# Shaping a minibinder against a caspase-like domain

Our target was a peptidase C14 caspase domain-containing protein from an unclassified Chloroflexota bacterium.

Its sequence: MVTEKRFALFIATSEYKGSKFKSLPSSVNDVERLGRVLKDPNIDGFMSVKTVANRPTNTVCKAISQFIEDKKQSDVLLVYYSGHGVLDSDGSLCLPLRDTEKRYLSATALEAEFITREMDKKDWDVWC

The site was a run of strand with backbone available for pairing, flanked by helices and loops. Against it stood an 88-residue minibinder.

The starting design: RRRYPLLFLQPPDGSESAVLVSALTEEEFEALPPSDRRIFEAVDELLGENGPAGRRRLADDDREAVREAFAAFGGDDVHVRLPIYISR

Structure prediction before any mutation:
Amino acid sequence: MVTEKRFALFIATSEYKGSKFKSLPSSVNDVERLGRVLKDPNIDGFMSVKTVANRPTNTVCKAISQFIEDKKQSDVLLVYYSGHGVLDSDGSLCLPLRDTEKRYLSATALEAEFITREMDKKDWDVWC
Amino acid sequence: RRRYPLLFLQPPDGSESAVLVSALTEEEFEALPPSDRRIFEAVDELLGENGPAGRRRLADDDREAVREAFAAFGGDDVHVRLPIYISR
């Protein structure tokens, strides 16, 4: 049995400080349910599932970078996001977090491309 | 480059079935290792009654595909479920 180590980072936001993003309780429910499925040892489950829920953008970005930094190229990584999504003026997918201000979207939201760029630092194939 | 190989988009109030935006063809998706497909299946199960009936196929450009999905909902805000998966 050849075993690769599998790690997941879940990011969920259900409560938003700004009035422009309505509460989204299903996003936290999503990650709780997915976490139980992925940890099932009967299906060669994930070794570790870490959840970052309802946290500010800077905290989440650091969590993503830290999650990737200490992993090996042989490891299997999943980053999963559930929450609001909005396109900026350039058509880029932005992922609002707890403290995102819609007026300053690009400065205060997680860009989906940030996740890809961080993963590329480890020279991994990310759907290329 | 592909940035959003499996992206589920839904109105935030759950009023419509989810739309799947994927950079993969159906052939490429079916050729995924079973462990990778299981992640997609788990997300699909989470959608429940709002699940696969709203499934959509990819376009050539992921930005255009995402923009078209947003336009289909008639809004500028969606519930995003985004698994980004890396394997060897």

The binder's third strand paired with the target's backbone from Leu77 to Gly85, while its second and third helices covered neighboring surfaces. Everything you will learn here about structures and binding was computed, not measured. Each candidate was built on the best design so far, and mutations were always in the binder.

## The paired strand and its surroundings

The first candidate put isoleucine in place of Arg3, which grazed target Thr116, and valine in place of Pro83, which rested on target Tyr80. With these mutations, the binder was predicted to grip more tightly than the starting design. Val83 reached target Leu78 as well as Tyr80, while Ile3 made only glancing contacts. Valine suits a strand better than proline, a plausible explanation, though neither mutation was tested alone. Both were carried forward.

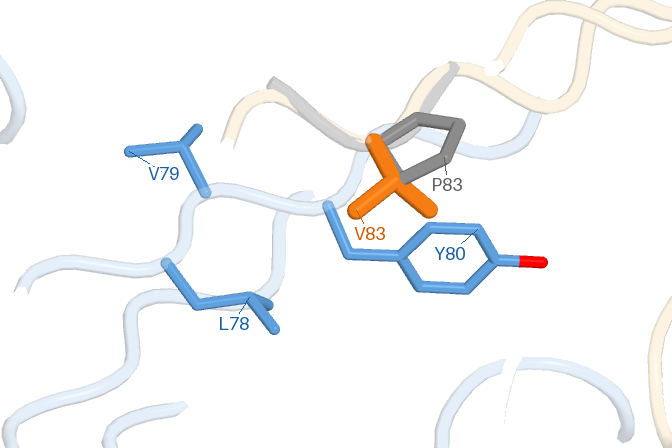
Valine (orange) in place of Pro83 (gray), with target Leu78, Val79 and Tyr80 (blue). Dashes in these pictures mark polar contacts in a single prediction; only those that persist from model to model count as bonds in the text.

Next came threonine in place of Pro12, which lay against target His84, and asparagine in place of Val80, which touched target Tyr81, Leu93 and Leu95. Predicted affinity went down. Thr12 only brushed that histidine, and Asn80 kept its backbone hydrogen bond but lost both leucines. A polar amide may have suited that greasy patch poorly.

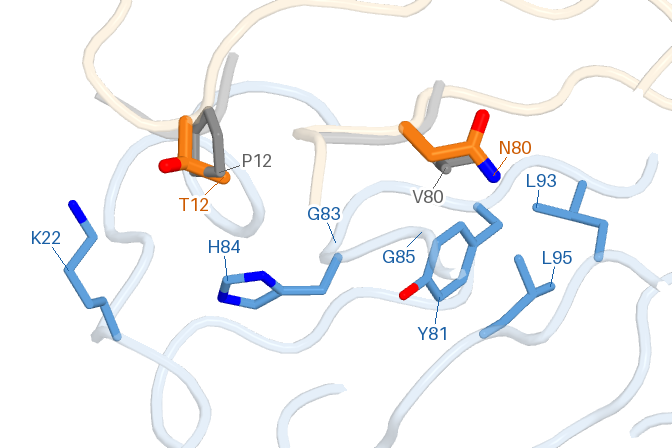
Asparagine in place of Val80 and threonine in place of Pro12, with target Tyr81, His84, Leu93 and Leu95.

The third candidate had alanine in place of Ile3, which skimmed target Thr116, Met119 and Asp120, and lysine in place of Ala42, which skimmed target Val37. The pair was predicted to disfavor complex formation. Lys42 gained contact with target Val37 and Ile43, but Ala3 held nothing steadily. Either the shortened side chain or a charge beside hydrophobic residues could have been responsible.

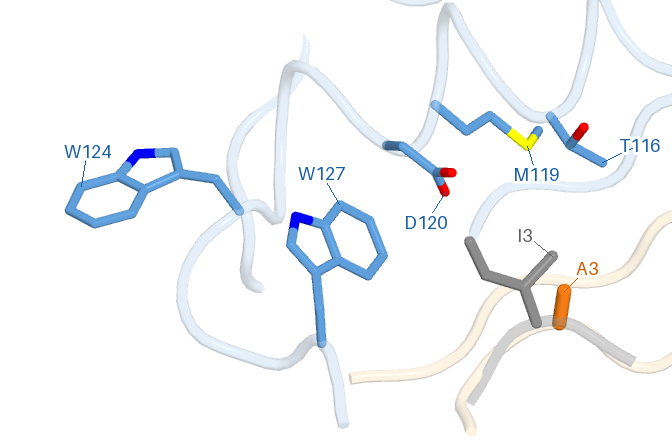
Alanine in place of Ile3, with target Thr116, Met119 and Asp120.

Then came glutamate in place of Leu82, whose backbone paired with target Tyr81, and aspartate in place of Ser87, which had no regular partner. The modelled grip was looser than that of the best design so far. The binder sat differently, and neither acid kept a steady contact. Perhaps the added charges disrupted strand pairing.

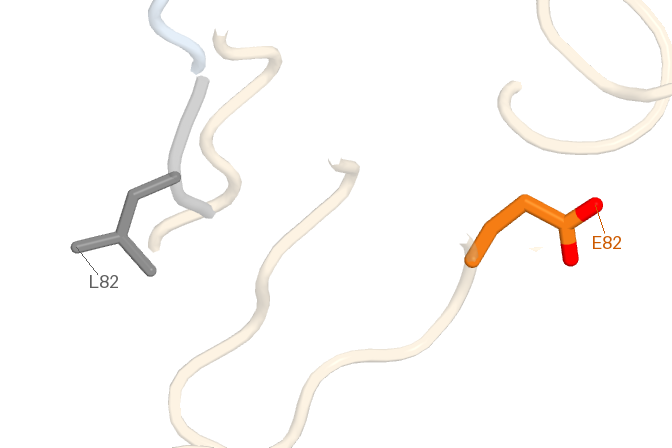
Glutamate in place of Leu82, with the old binder laid onto the new pose and no target residue close enough to draw.

## The loop before the strand

The fifth candidate put leucine in place of Asp76, a salt-bridge partner of target Lys102, and alanine in place of Val80, on the target's Tyr81, Leu93 and Leu95 patch. Predicted affinity stayed about level. Leu76 merely grazed target Gly85 and Val86, and Ala80 retained only its backbone bond. The contacts did not explain why these losses cost so little. Like every tie, this one was set aside.

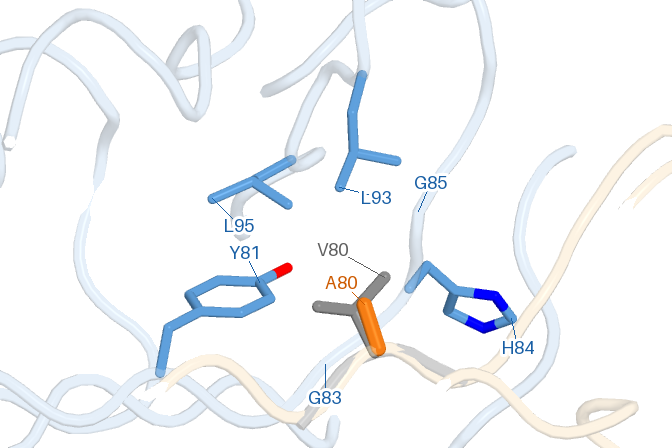
Alanine in place of Val80, with target Tyr81, Gly83, Leu93 and Leu95.

Next we had phenylalanine in place of Leu46, which leaned on target Arg33 and Leu34, and valine in place of Asp77, which hydrogen-bonded to target His84 and touched Val86. Complex formation was predicted to be essentially unaffected. Phe46 added target Asp30 and Tyr80, while Val77 kept the packing without the hydrogen bond. Gains and losses may have cancelled.

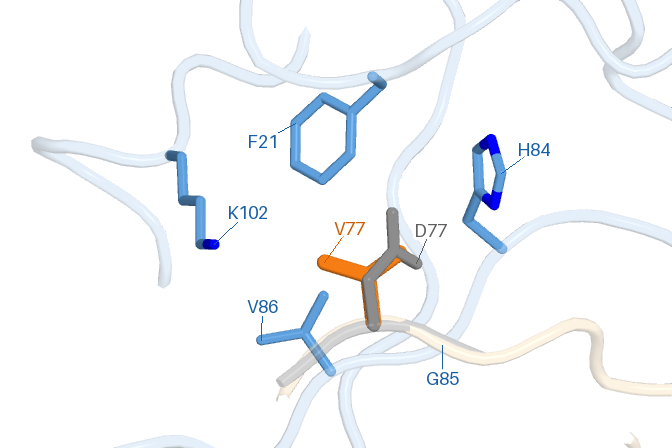
Valine in place of Asp77, with target His84 and Val86.

## The helices and chain ends

The seventh candidate carried alanine in place of Ile39, which sat against target Arg6 and Phe46, and leucine in place of Arg63, which brushed target Ser92. The binder was expected to hold on more loosely. Ala39 scarcely reached target Phe46, and Leu63 had no lasting contact. Lost packing beneath the second helix was one plausible cause.

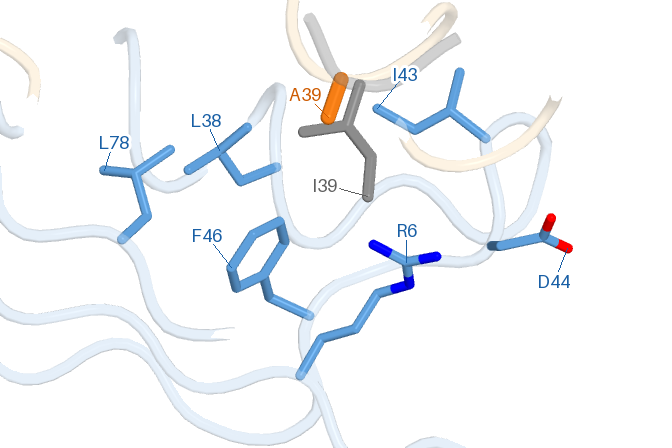
Alanine in place of Ile39, with target Arg6, Phe46 and Leu78.

Then came valine in place of Arg1, which touched target Gln73 and Trp124 and bonded to the former's backbone, and histidine in place of Val78, which paired with and rested on target Gly85. Computed affinity dropped. Val1 kept only the tryptophan, His78 kept only the backbone bond, and binder Asp76 lost its salt bridge. Several small losses may have added up.

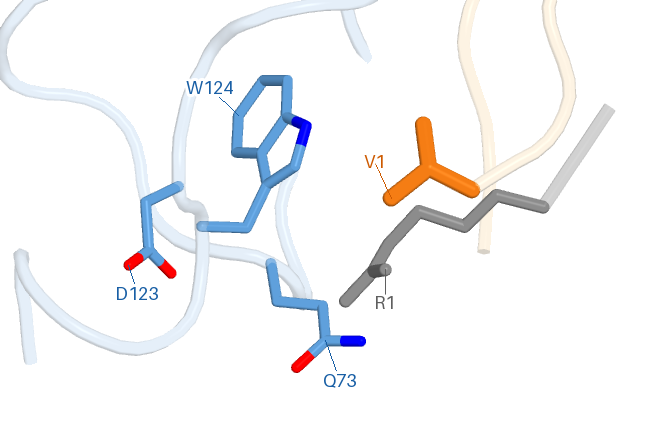
Valine in place of Arg1, with target Gln73 and Trp124.

The ninth candidate put methionine in place of that same Arg1, and leucine in place of Ile86, which paired with target Leu77 and touched Met119. In the prediction, complex formation hardly changed. Met1 moved to target Asp123, while Leu86 kept the old contacts and added packing against target Leu77, possibly offsetting the arginine's loss.

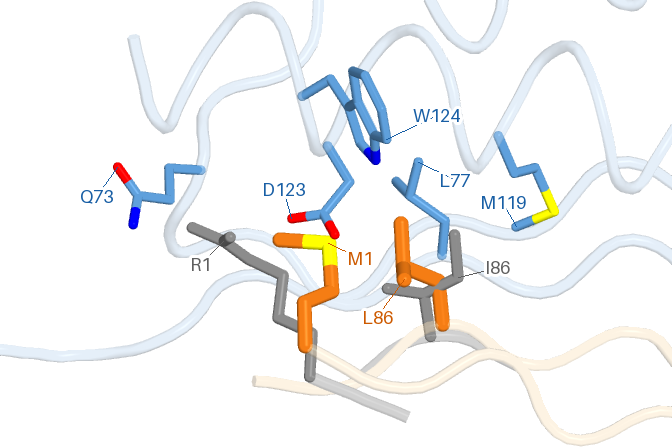
Methionine in place of Arg1 and leucine in place of Ile86, with target Leu77, Met119 and Asp123.

## Around the salt bridges

Next came glycine in place of Glu49, which had no steady partner, and glutamate in place of Asp76, opposite target Lys102. The predicted grip about matched the best design so far. Gly49 stayed unengaged and Glu76 preserved the salt bridge, so either acid apparently served.

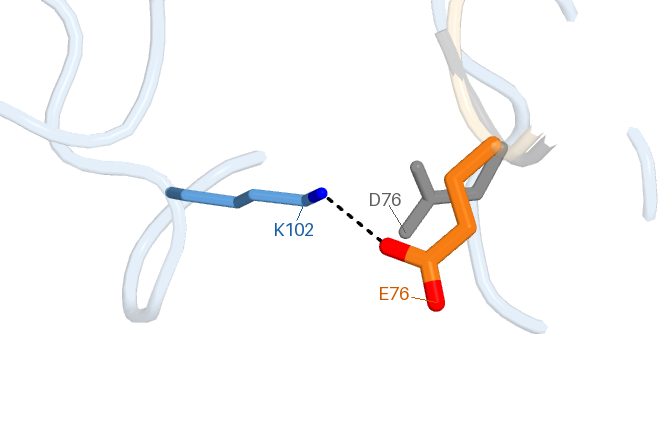
Glutamate in place of Asp76, with target Lys102.

The eleventh candidate had lysine in place of Phe70, which covered target Val86, Leu87 and Leu93, and tyrosine in place of Arg81, which formed a salt bridge with target Asp30. Predicted affinity fell sharply. Lys70 only grazed target Leu87, and Tyr81 made faint contacts with no bridge. Losing hydrophobic cover and a charge pair together probably explained it, though their shares could not be separated.

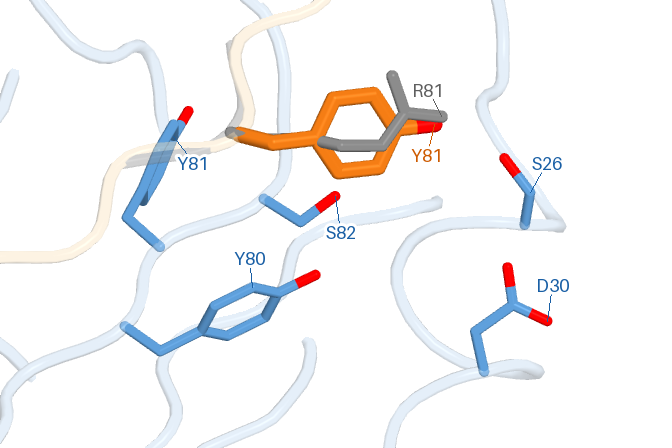
Tyrosine in place of Arg81, with target Ser26, Asp30 and Tyr80.

## The strand's tip and the second helix

Then came arginine in place of the unengaged Ser87, and leucine in place of Arg88, which touched target Ser74. These mutations were predicted to favor complex formation. Arg87 formed a salt bridge with target Glu4 and lay against Val76. Leu88 settled on target Gln73 and Trp124, which binder Arg1 gave up. The tip seemed to gain both a matched charge and a hydrophobic contact, and this became the best design so far.

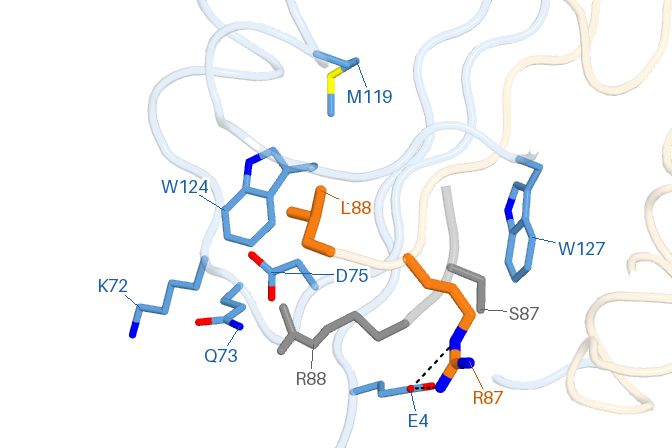
Arginine in place of Ser87 and leucine in place of Arg88, with the old binder laid onto the new pose beside target Glu4, Gln73 and Trp124.

On that background came serine in place of Arg38, which touched target Ile43, and proline in place of Leu46, which packed against target Arg33 and Leu34 and bonded to Arg33 through its backbone. The modelled grip was far looser. Both new residues made only slight contact. Proline may also have distorted the helix.

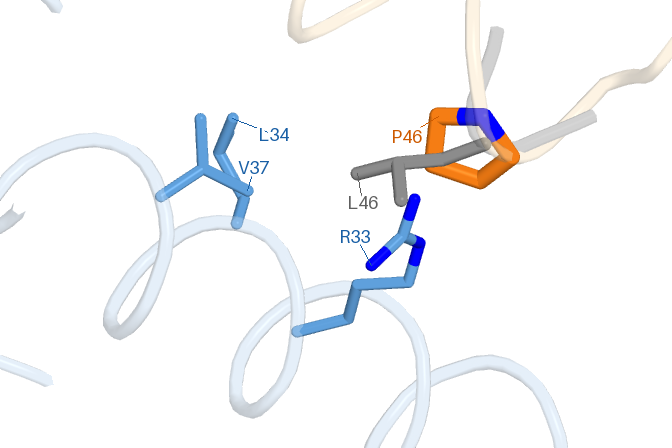
Proline in place of Leu46, with target Arg33, Leu34 and Val37.

The next candidate put phenylalanine in place of Asn50, which lacked a stable contact, and leucine in place of Ile86, beside target Leu77 and Met119. Computed affinity dropped steeply. Phe50 just brushed target Asp30 and Arg33, Leu86 now reached target Trp124, and the second helix lost contacts with target Val37 and Leu38. Because Leu86 had been tolerated earlier, the cause may have been Phe50 or the changed surroundings at the tip.

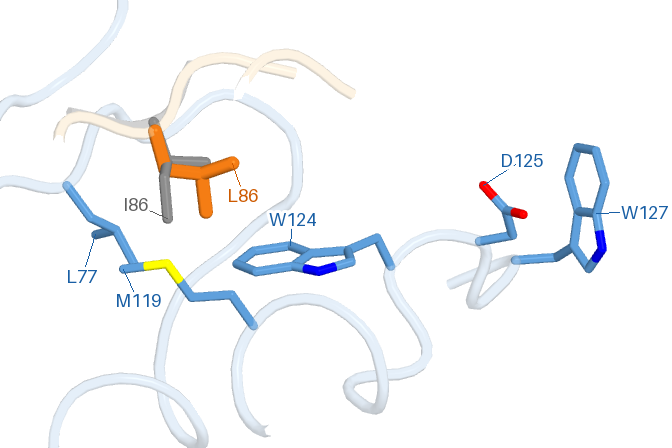
Leucine in place of Ile86, with target Leu77, Met119 and Trp124.

Another candidate combined leucine in place of that Ile86 with phenylalanine in place of Leu46, the partner of target Arg33 and Leu34. This was predicted to disfavor complex formation strongly. Phe46 added target Asp30 but lost the backbone bond, and Leu86 again reached target Trp124. Each mutation had appeared in a tie, so context apparently mattered. Perhaps Leu86 now competed with binder Leu88 for the tryptophan.

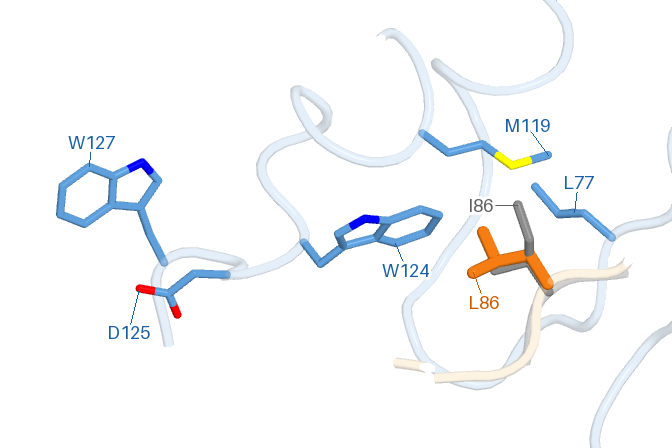
Leucine in place of Ile86, with target Met119, Trp124 and Trp127.

Phenylalanine in place of Leu46 was also paired with proline in place of Asp77, the neighbor of target His84 and Val86. The binder was expected to grip far more loosely. Phe46 again lacked the backbone bond, and Pro77 traded both neighbors for target Phe21. Either loss could have mattered, since phenylalanine was never tested alone.

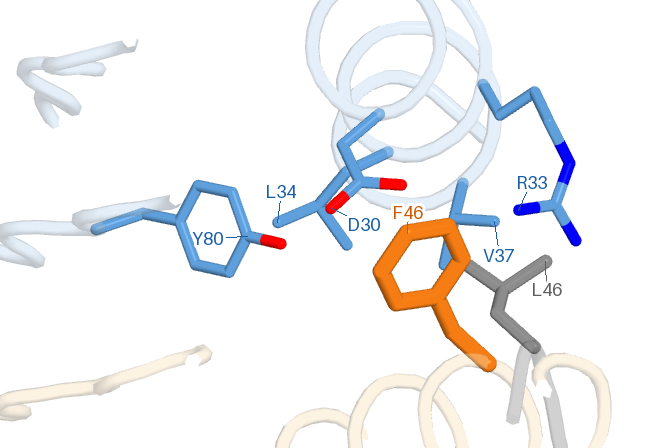
Phenylalanine in place of Leu46, with target Asp30, Arg33 and Leu34.

## The whole interface

The best design overall was the twelfth candidate, carrying Ile3, Val83, Arg87 and Leu88. It was predicted to bind far better than the start, with a confidently modelled interface.

Its sequence: RRIYPLLFLQPPDGSESAVLVSALTEEEFEALPPSDRRIFEAVDELLGENGPAGRRRLADDDREAVREAFAAFGGDDVHVRLVIYIRL

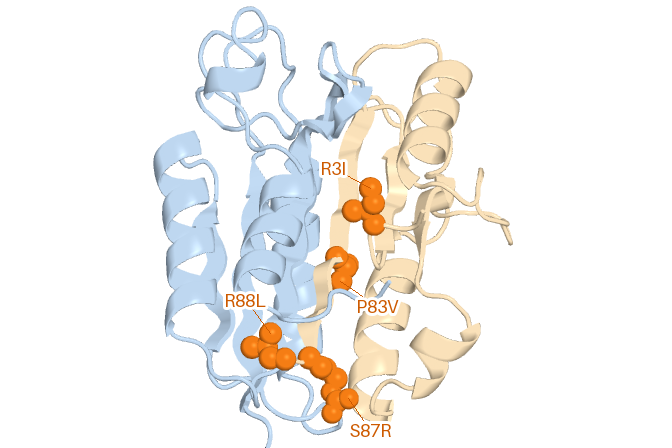
The final complex, with the target pale blue, the binder pale orange and side chains that differ from the start as orange spheres.

So what did this target want? The predictions favored a binder strand paired from position 78 to 86, with valine at 83, ending in a positive residue at 87 near target Glu4 and a hydrophobic one at 88 against target Trp124. Around it, the favored binder kept aliphatic side chains at 39 and 46, an aromatic ring at 70, and arginine at 81 facing target Asp30. Binder position 76 was forgiving, and 80 appeared to accept a small nonpolar residue.

Because mutations came in pairs, these assignments remained inferences. Still, the predictions argued against binders with acids at 82 and 87, asparagine at 80, lysine at 70 or proline at 46 or 77, and against assuming that a mutation tolerated once would be tolerated in a changed design.